Student: The target is ribosomal RNA large subunit methyltransferase H from Burkholderiales: MKLWLLAVGQRMPRWVDEAYADYAKRLPPETPLLLKEIKAEARSSSISAEAVMEREAQRIEAAVPAGARLVTLDERGQRLTTAALAEALQHWRQEGRDVALVIGGADGLAPRLKQKADTLLRLSDLTLPHGLVRVLLAEQLYRAHSLLSGHPYHRA

The starting minibinder is: DEEEDLKRIAKMIQDYEESGDIEDIKEVIKELKKLAEKYKNDEELREILEHLIKIFEKALERMESY

In silico complex, binder last:
Amino acid sequence: MKLWLLAVGQRMPRWVDEAYADYAKRLPPETPLLLKEIKAEARSSSISAEAVMEREAQRIEAAVPAGARLVTLDERGQRLTTAALAEALQHWRQEGRDVALVIGGADGLAPRLKQKADTLLRLSDLTLPHGLVRVLLAEQLYRAHSLLSGHPYHRA
Amino acid sequence: DEEEDLKRIAKMIQDYEESGDIEDIKEVIKELKKLAEKYKNDEELREILEHLIKIFEKALERMESY
């Protein structure tokens, strides 16, 4: 099965791209982490945050692989611990469906997509720049994999 | 106090992302370490702060190798 990271935002700073790639490459070939960058909607004072989020949601939906489990990040979601994510990762591998992990833009993710999600995860209580969110998620996925495989990384 | 600390570190991280300055990332790491110690008894917050420290220390290491 494949993990698809659908992240709103293109042309990230080099350090973001490098950090993300470093963690993504550490995942096993059976469960690769594949990035799909989603074009962010241009913001202006005349466009509501809700309209921005909905336009981005349409682009995200078009990018979701057929039959994939939809997982979104939301501050009201399940708390993401290494153990909880490891359990989820093990379950997803056993189920065999691809998983689409969705990171919204600067205004967040359209409520419509969150309502469609099979799972809501809460990454942290911090308000993080959206480029960093993709790096943190990749690091957390590798840490969860390390726990499942017994690799000492998860303890560091 | 906690909310103010979290707003401050989020601002510092955002400033680093905009500047790309090696001194800014060093200040981010320094502040993250102070907060991880300050909130060491809040396991959820400490864990995420430690993950962020690891991420930024790796980023700094890459910048210093250029």

All structures and binding outcomes here are computed predictions, not measurements.

The first trial combines E44L and I55L. In the binder's third helix, E44 touches target R79 and forms a salt bridge with R122, while I55 nestles against target Y23, V135, L136 and E139. What would you anticipate?

Tutor: A predicted decline. The model finds no reliable placement for the binder, so neither replacement can be singled out.

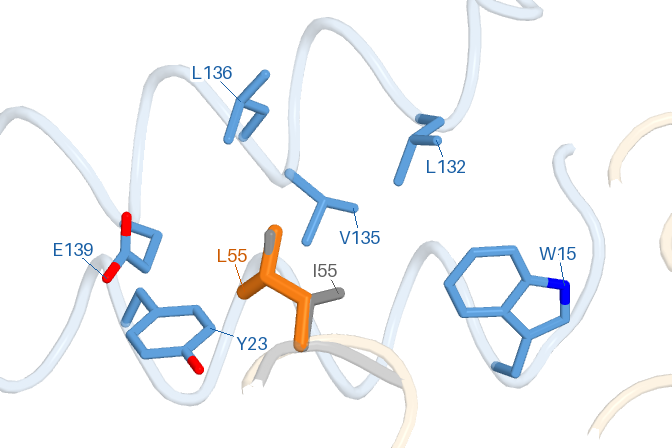
I55L overlaid on the earlier pose near target Y23, V135 and L136, with the old side chain gray, the new one orange and target residues blue. Dashes in these pictures mark polar contacts in a single prediction; only those that persist from model to model count as bonds in the text.

Student: The binder's terminal Y66 hydrogen-bonds to target E18. Is Y66H stronger than the incumbent, still the starting design?

Tutor: No, it is predicted to be equivalent. Histidine makes no lasting contact, suggesting that hydrogen bond contributes little.

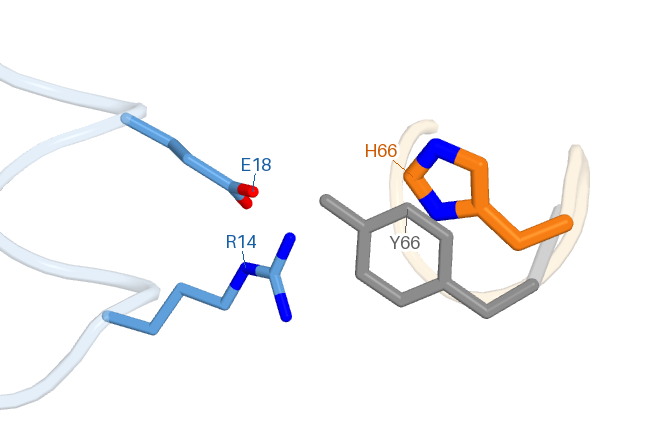
Y66H with target R14 and E18.

Student: Predict how I55M, beside target Y23, V135 and L136, affects complex formation.

Tutor: It is predicted to be disfavoured, with no dependable pose. Methionine is hydrophobic too, but this patch may need isoleucine's compact, branched shape.

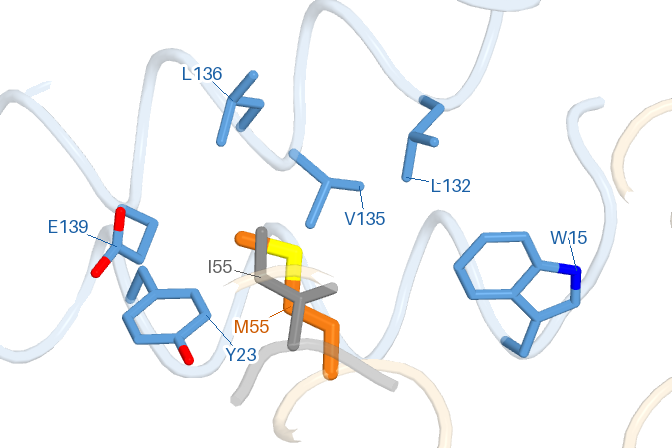
I55M with target Y23, V135 and L136.

Student: What would you expect from E44G, removing the side chain that pairs with target R122?

Tutor: Essentially no predicted change. Glycine only grazes target R79, and binder H51 gains contact with target L136. The salt bridge seems dispensable, perhaps because E44 also sits near the target's negative D125.

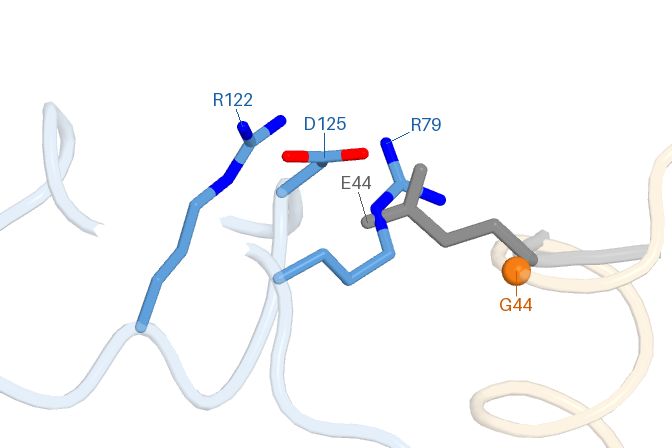
E44G with target R79, R122 and D125.

Student: I9, in the binder's first helix, has no consistent target contact. Does I9L bind more strongly?

Tutor: No, the prediction is equivalent. Leucine also stays off the target, which probably explains the tolerance.

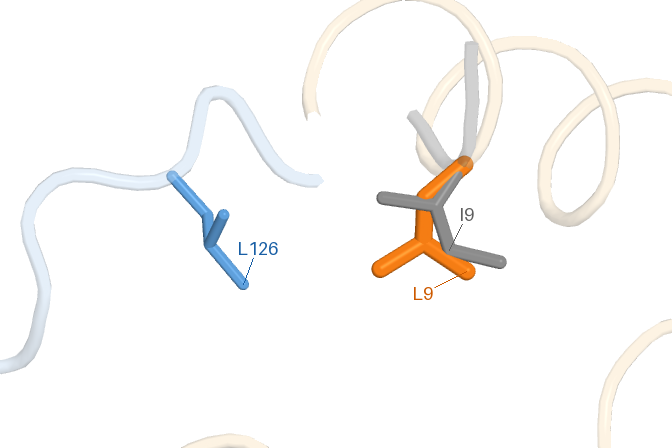
I9L with target L126.

Student: The next trial pairs E47T, at a binder position without stable contact, with I55F, at the patch around target V135. How does the complex fare?

Tutor: It is predicted to be strongly disfavoured, and no convincing pose emerges. A rigid ring may crowd the patch, though E47T could contribute.

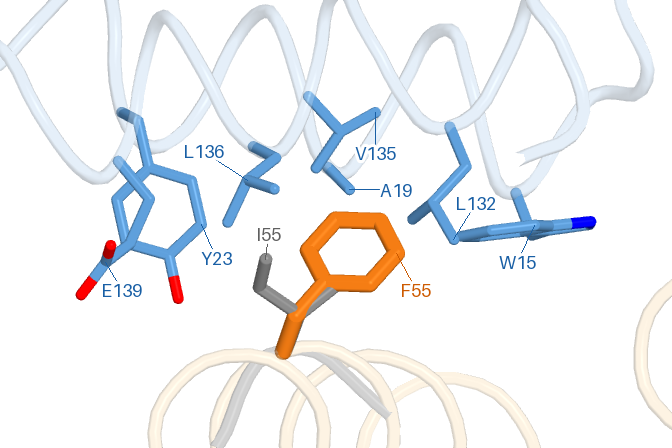
I55F overlaid on the earlier pose near target Y23, V135 and L136.

Student: What do you anticipate for E44P, where glutamate meets target R79 and R122?

Tutor: Essentially no change in predicted binding. Proline still rests against R79, while binder E17 loses contact with target W15. Proline often disrupts helices, but may be tolerated this near the helix's start.

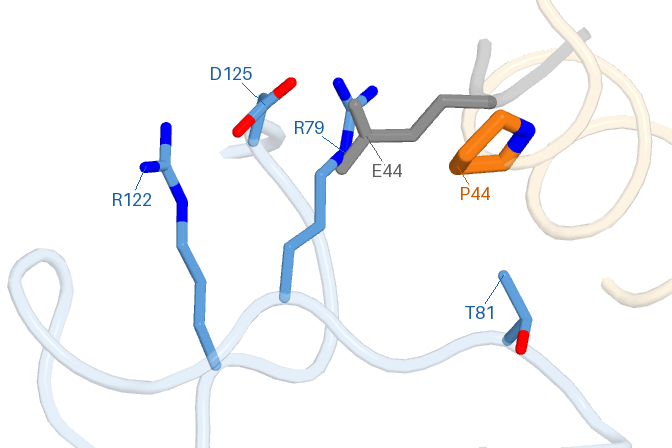
E44P with target R79, R122 and D125.

Student: Binder A10 just brushes target T127. Is A10G stronger than the incumbent?

Tutor: No, they are modelled as equivalent. Glycine skims target P129 instead, so the methyl group apparently adds little.

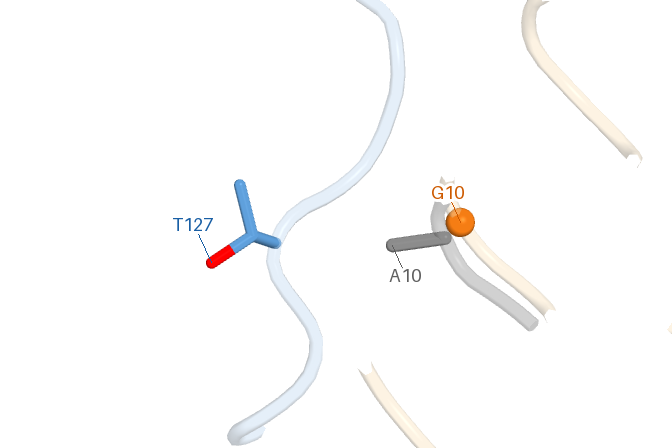
A10G with target T127.

Student: Predict the effect of I55L alone, at the binder's contact with target Y23, V135, L136 and E139.

Tutor: Complex formation is predicted to be disfavoured, without a trustworthy pose. Leucine matches isoleucine's size but branches farther from the backbone, so shape seems to matter. This replacement could account for the first trial's decline.

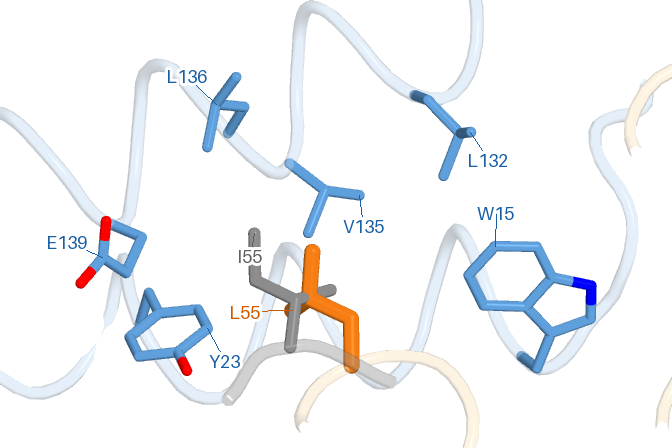
I55L with target Y23, V135, L136 and E139.

Student: What about A10G with I55W, changing the light touch on target T127 and the contact around V135?

Tutor: A predicted decline, again with uncertain placement. Since A10G alone is neutral, bulky tryptophan is the likelier cause.

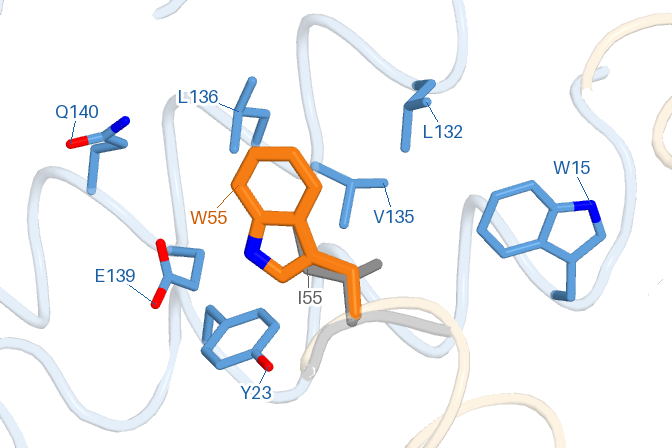
I55W overlaid on the earlier pose near target Y23, V135 and L136.

Student: Binder Y16, in the first helix, leans on target W15, and Y66 hydrogen-bonds to target E18. Is Y16F with Y66R stronger?

Tutor: Yes, it is predicted to be far stronger and becomes the incumbent. F16 keeps the W15 contact. R66 forms a salt bridge with E18 and lies against target R14 despite their like charges, while binder R62 fits more closely against target D22. Charge pairing may help, as may dropping a hydroxyl beside W15, but neither replacement is tested alone.

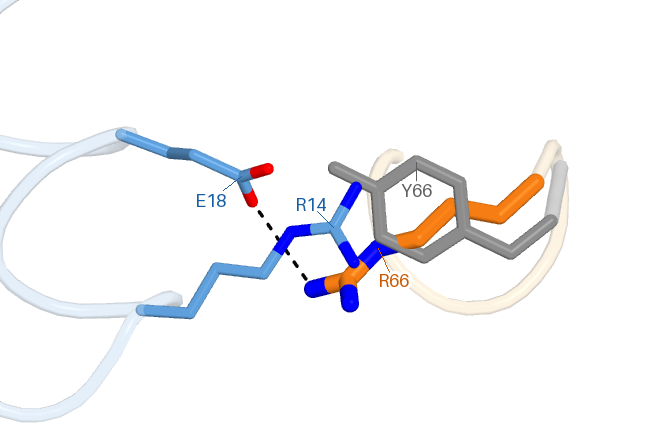
Y66R with target R14 and E18.

Student: G20, in a binder loop, makes no persistent target contact. What does G20S do to complex formation?

Tutor: It is predicted to be favoured, so S20 joins the incumbent. Serine lightly touches target P13 and W15, and binder R62 gains contact with target E18. However, binder E44 and E47 lose salt bridges to target R122 and R79 respectively, and binder I48 leaves target L126. Serine might steady the loop, but the contacts don't clearly explain the gain.

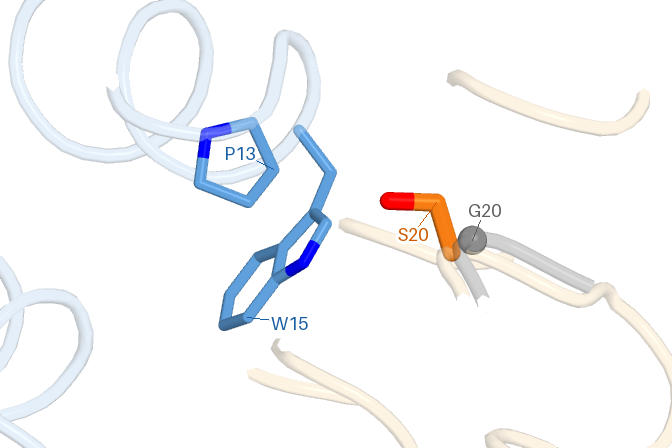
G20S with target P13 and W15.

Student: In the binder's third helix, I48 contacts target S124 and L136, and F56 contacts target W15 and L132. What would you expect from I48T with F56A?

Tutor: A large predicted decline. T48 keeps only S124, and A56 no longer reaches the target. Lost hydrophobic burial is the likely reason, though each replacement's share is unknown.

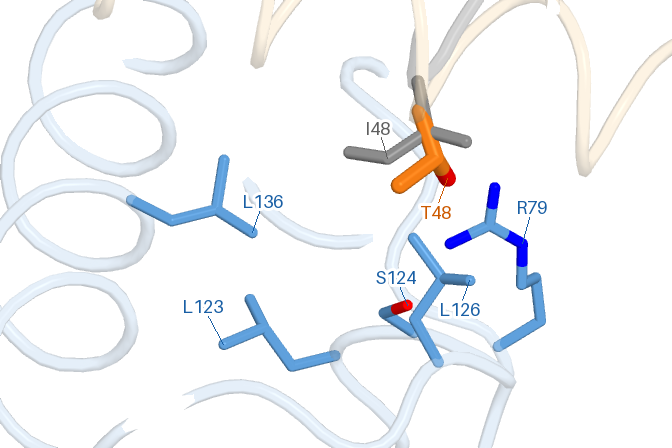
I48T with target S124, L126 and L136.

Student: Binder I13 sits against target P129 and L132, and binder H51 hydrogen-bonds to target Q140 and R143. Does I13L with H51T beat the incumbent?

Tutor: Yes, it is predicted to be stronger, and both are carried forward. L13 keeps the same partners, while T51 gives up those hydrogen bonds and touches target E139. Binder E17 leaves target W15, meets G131 and hydrogen-bonds to the H130 backbone, and binder I48 regains target L126. The binder may seat better, but the credit cannot be divided.

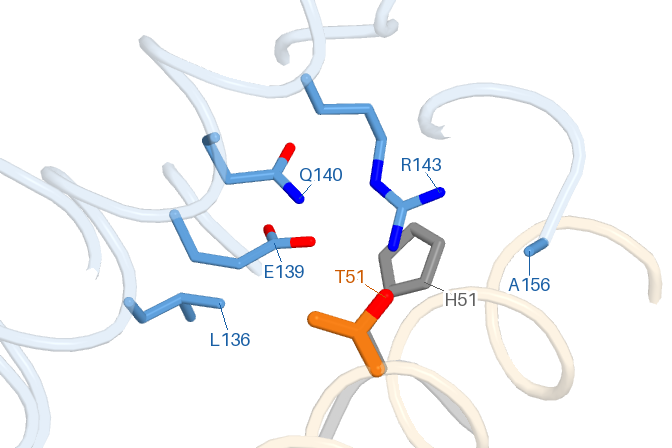
H51T with target E139, Q140 and R143.

Student: Binder E44 now forms a salt bridge with target R79. Predict the outcome of E44A.

Tutor: Complex formation is predicted to be unaffected. Alanine hardly reaches R79, and as with glycine and proline, losing the charge seems to cost little.

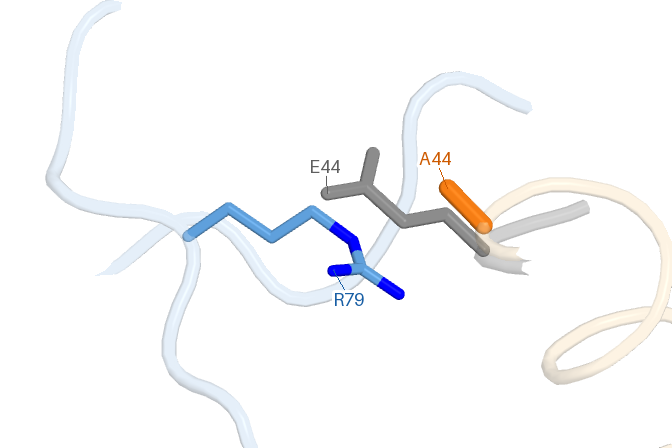
E44A with target R79.

Student: Binder K54 touches target Y153 and lies near the target's positive R143. What would you anticipate from K54M?

Tutor: Essentially no predicted change. Methionine keeps Y153 and adds target E139. Removing the charge repulsion brings no evident benefit, perhaps because a flexible lysine can already avoid it.

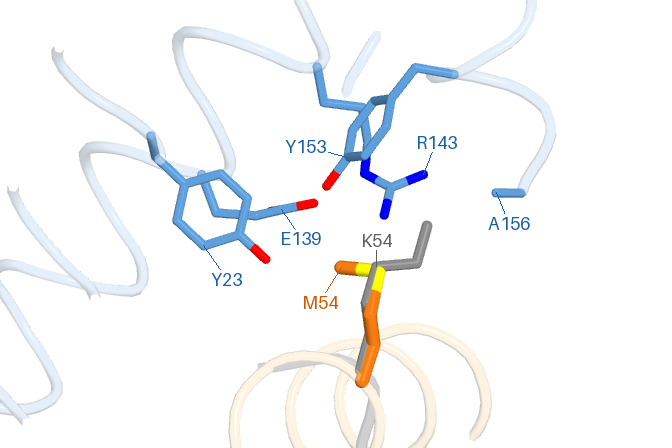
K54M with target E139, R143 and Y153.

Student: Binder F16 rests on target W15, and I55 on target Y23, V135, L136 and E139. Is F16L with I55L stronger?

Tutor: No, it is predicted to be far weaker. Both leucines keep those partners, and binder S19, I25 and A59 gain contacts with W15. But binder E17 loses its hydrogen bond to target H130, L52 leaves target L132, and K54 leaves target Y153. Keeping the same neighbours apparently doesn't ensure the same fit. I55L is already unfavourable alone in the starting design, and F16L's share is unknown.

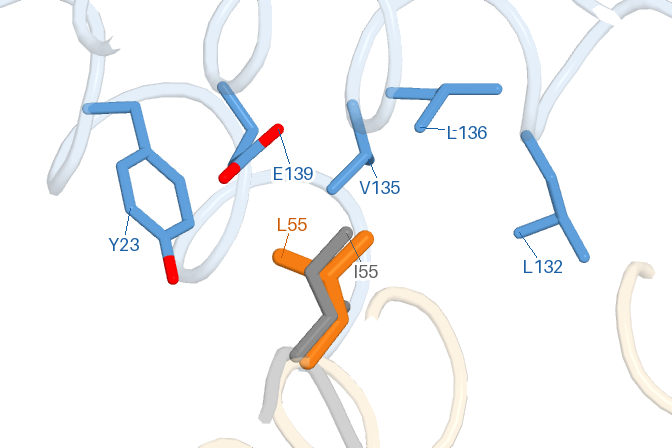
I55L with target Y23, V135, L136 and E139.

Student: L6, in the binder's first helix, touches target L126. How does L6K affect complex formation?

Tutor: It is predicted to leave it unaffected. Lysine keeps the contact, probably through its hydrocarbon stem, and binder A10 settles against target T127.

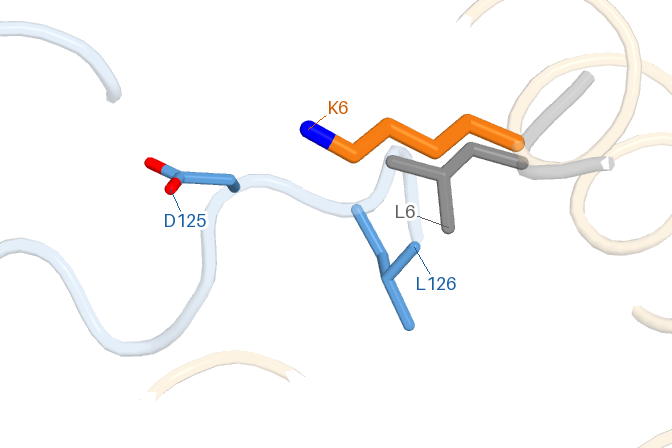
L6K with target D125 and L126.

Student: Which design is best overall?

Tutor: The incumbent carrying I13L, Y16F, G20S, H51T and Y66R. It is predicted to bind far better than the start, with a confidently modelled interface.

Its sequence is: DEEEDLKRIAKMLQDFEESSDIEDIKEVIKELKKLAEKYKNDEELREILETLIKIFEKALERMESR

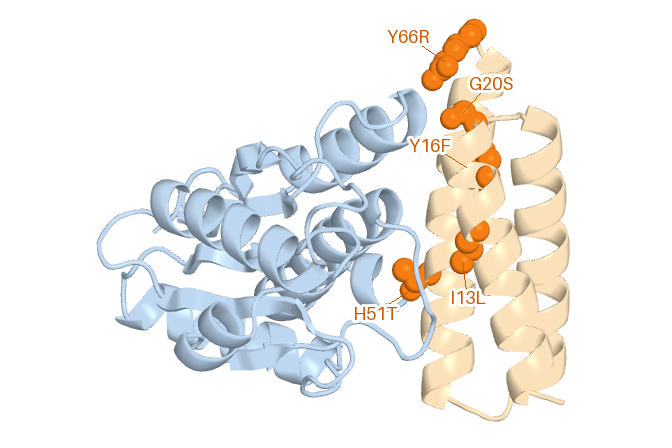
The final complex, with the target pale blue, the binder pale orange and side chains that differ from the start as orange spheres.

Student: What does this target want from a binder?

Tutor: The predictions favour a closely fitted hydrophobic centre. Keep isoleucine at binder position 55, against target Y23, V135 and L136, since every variant with leucine, methionine or an aromatic there fares worse. Keep substantial nonpolar side chains at binder 48 and 56, and avoid shrinking both. Binder L13 and L52 cover target L132, while F16 and F56 meet target W15.

Around that centre, the best model has binder E17 hydrogen-bonding to the backbone of target H130, G131 and L132, serine in the loop at 20, and a small threonine at 51. Binder R62 and R66 pair with the target's acidic D22 and E18. The support for L13, F16, T51 and R66 comes only from paired replacements.

Binder positions 6, 9, 10, 44 and 54 tolerate the single replacements tried, with no predicted gain. Avoid trading the central fit for an extra contact at those edges.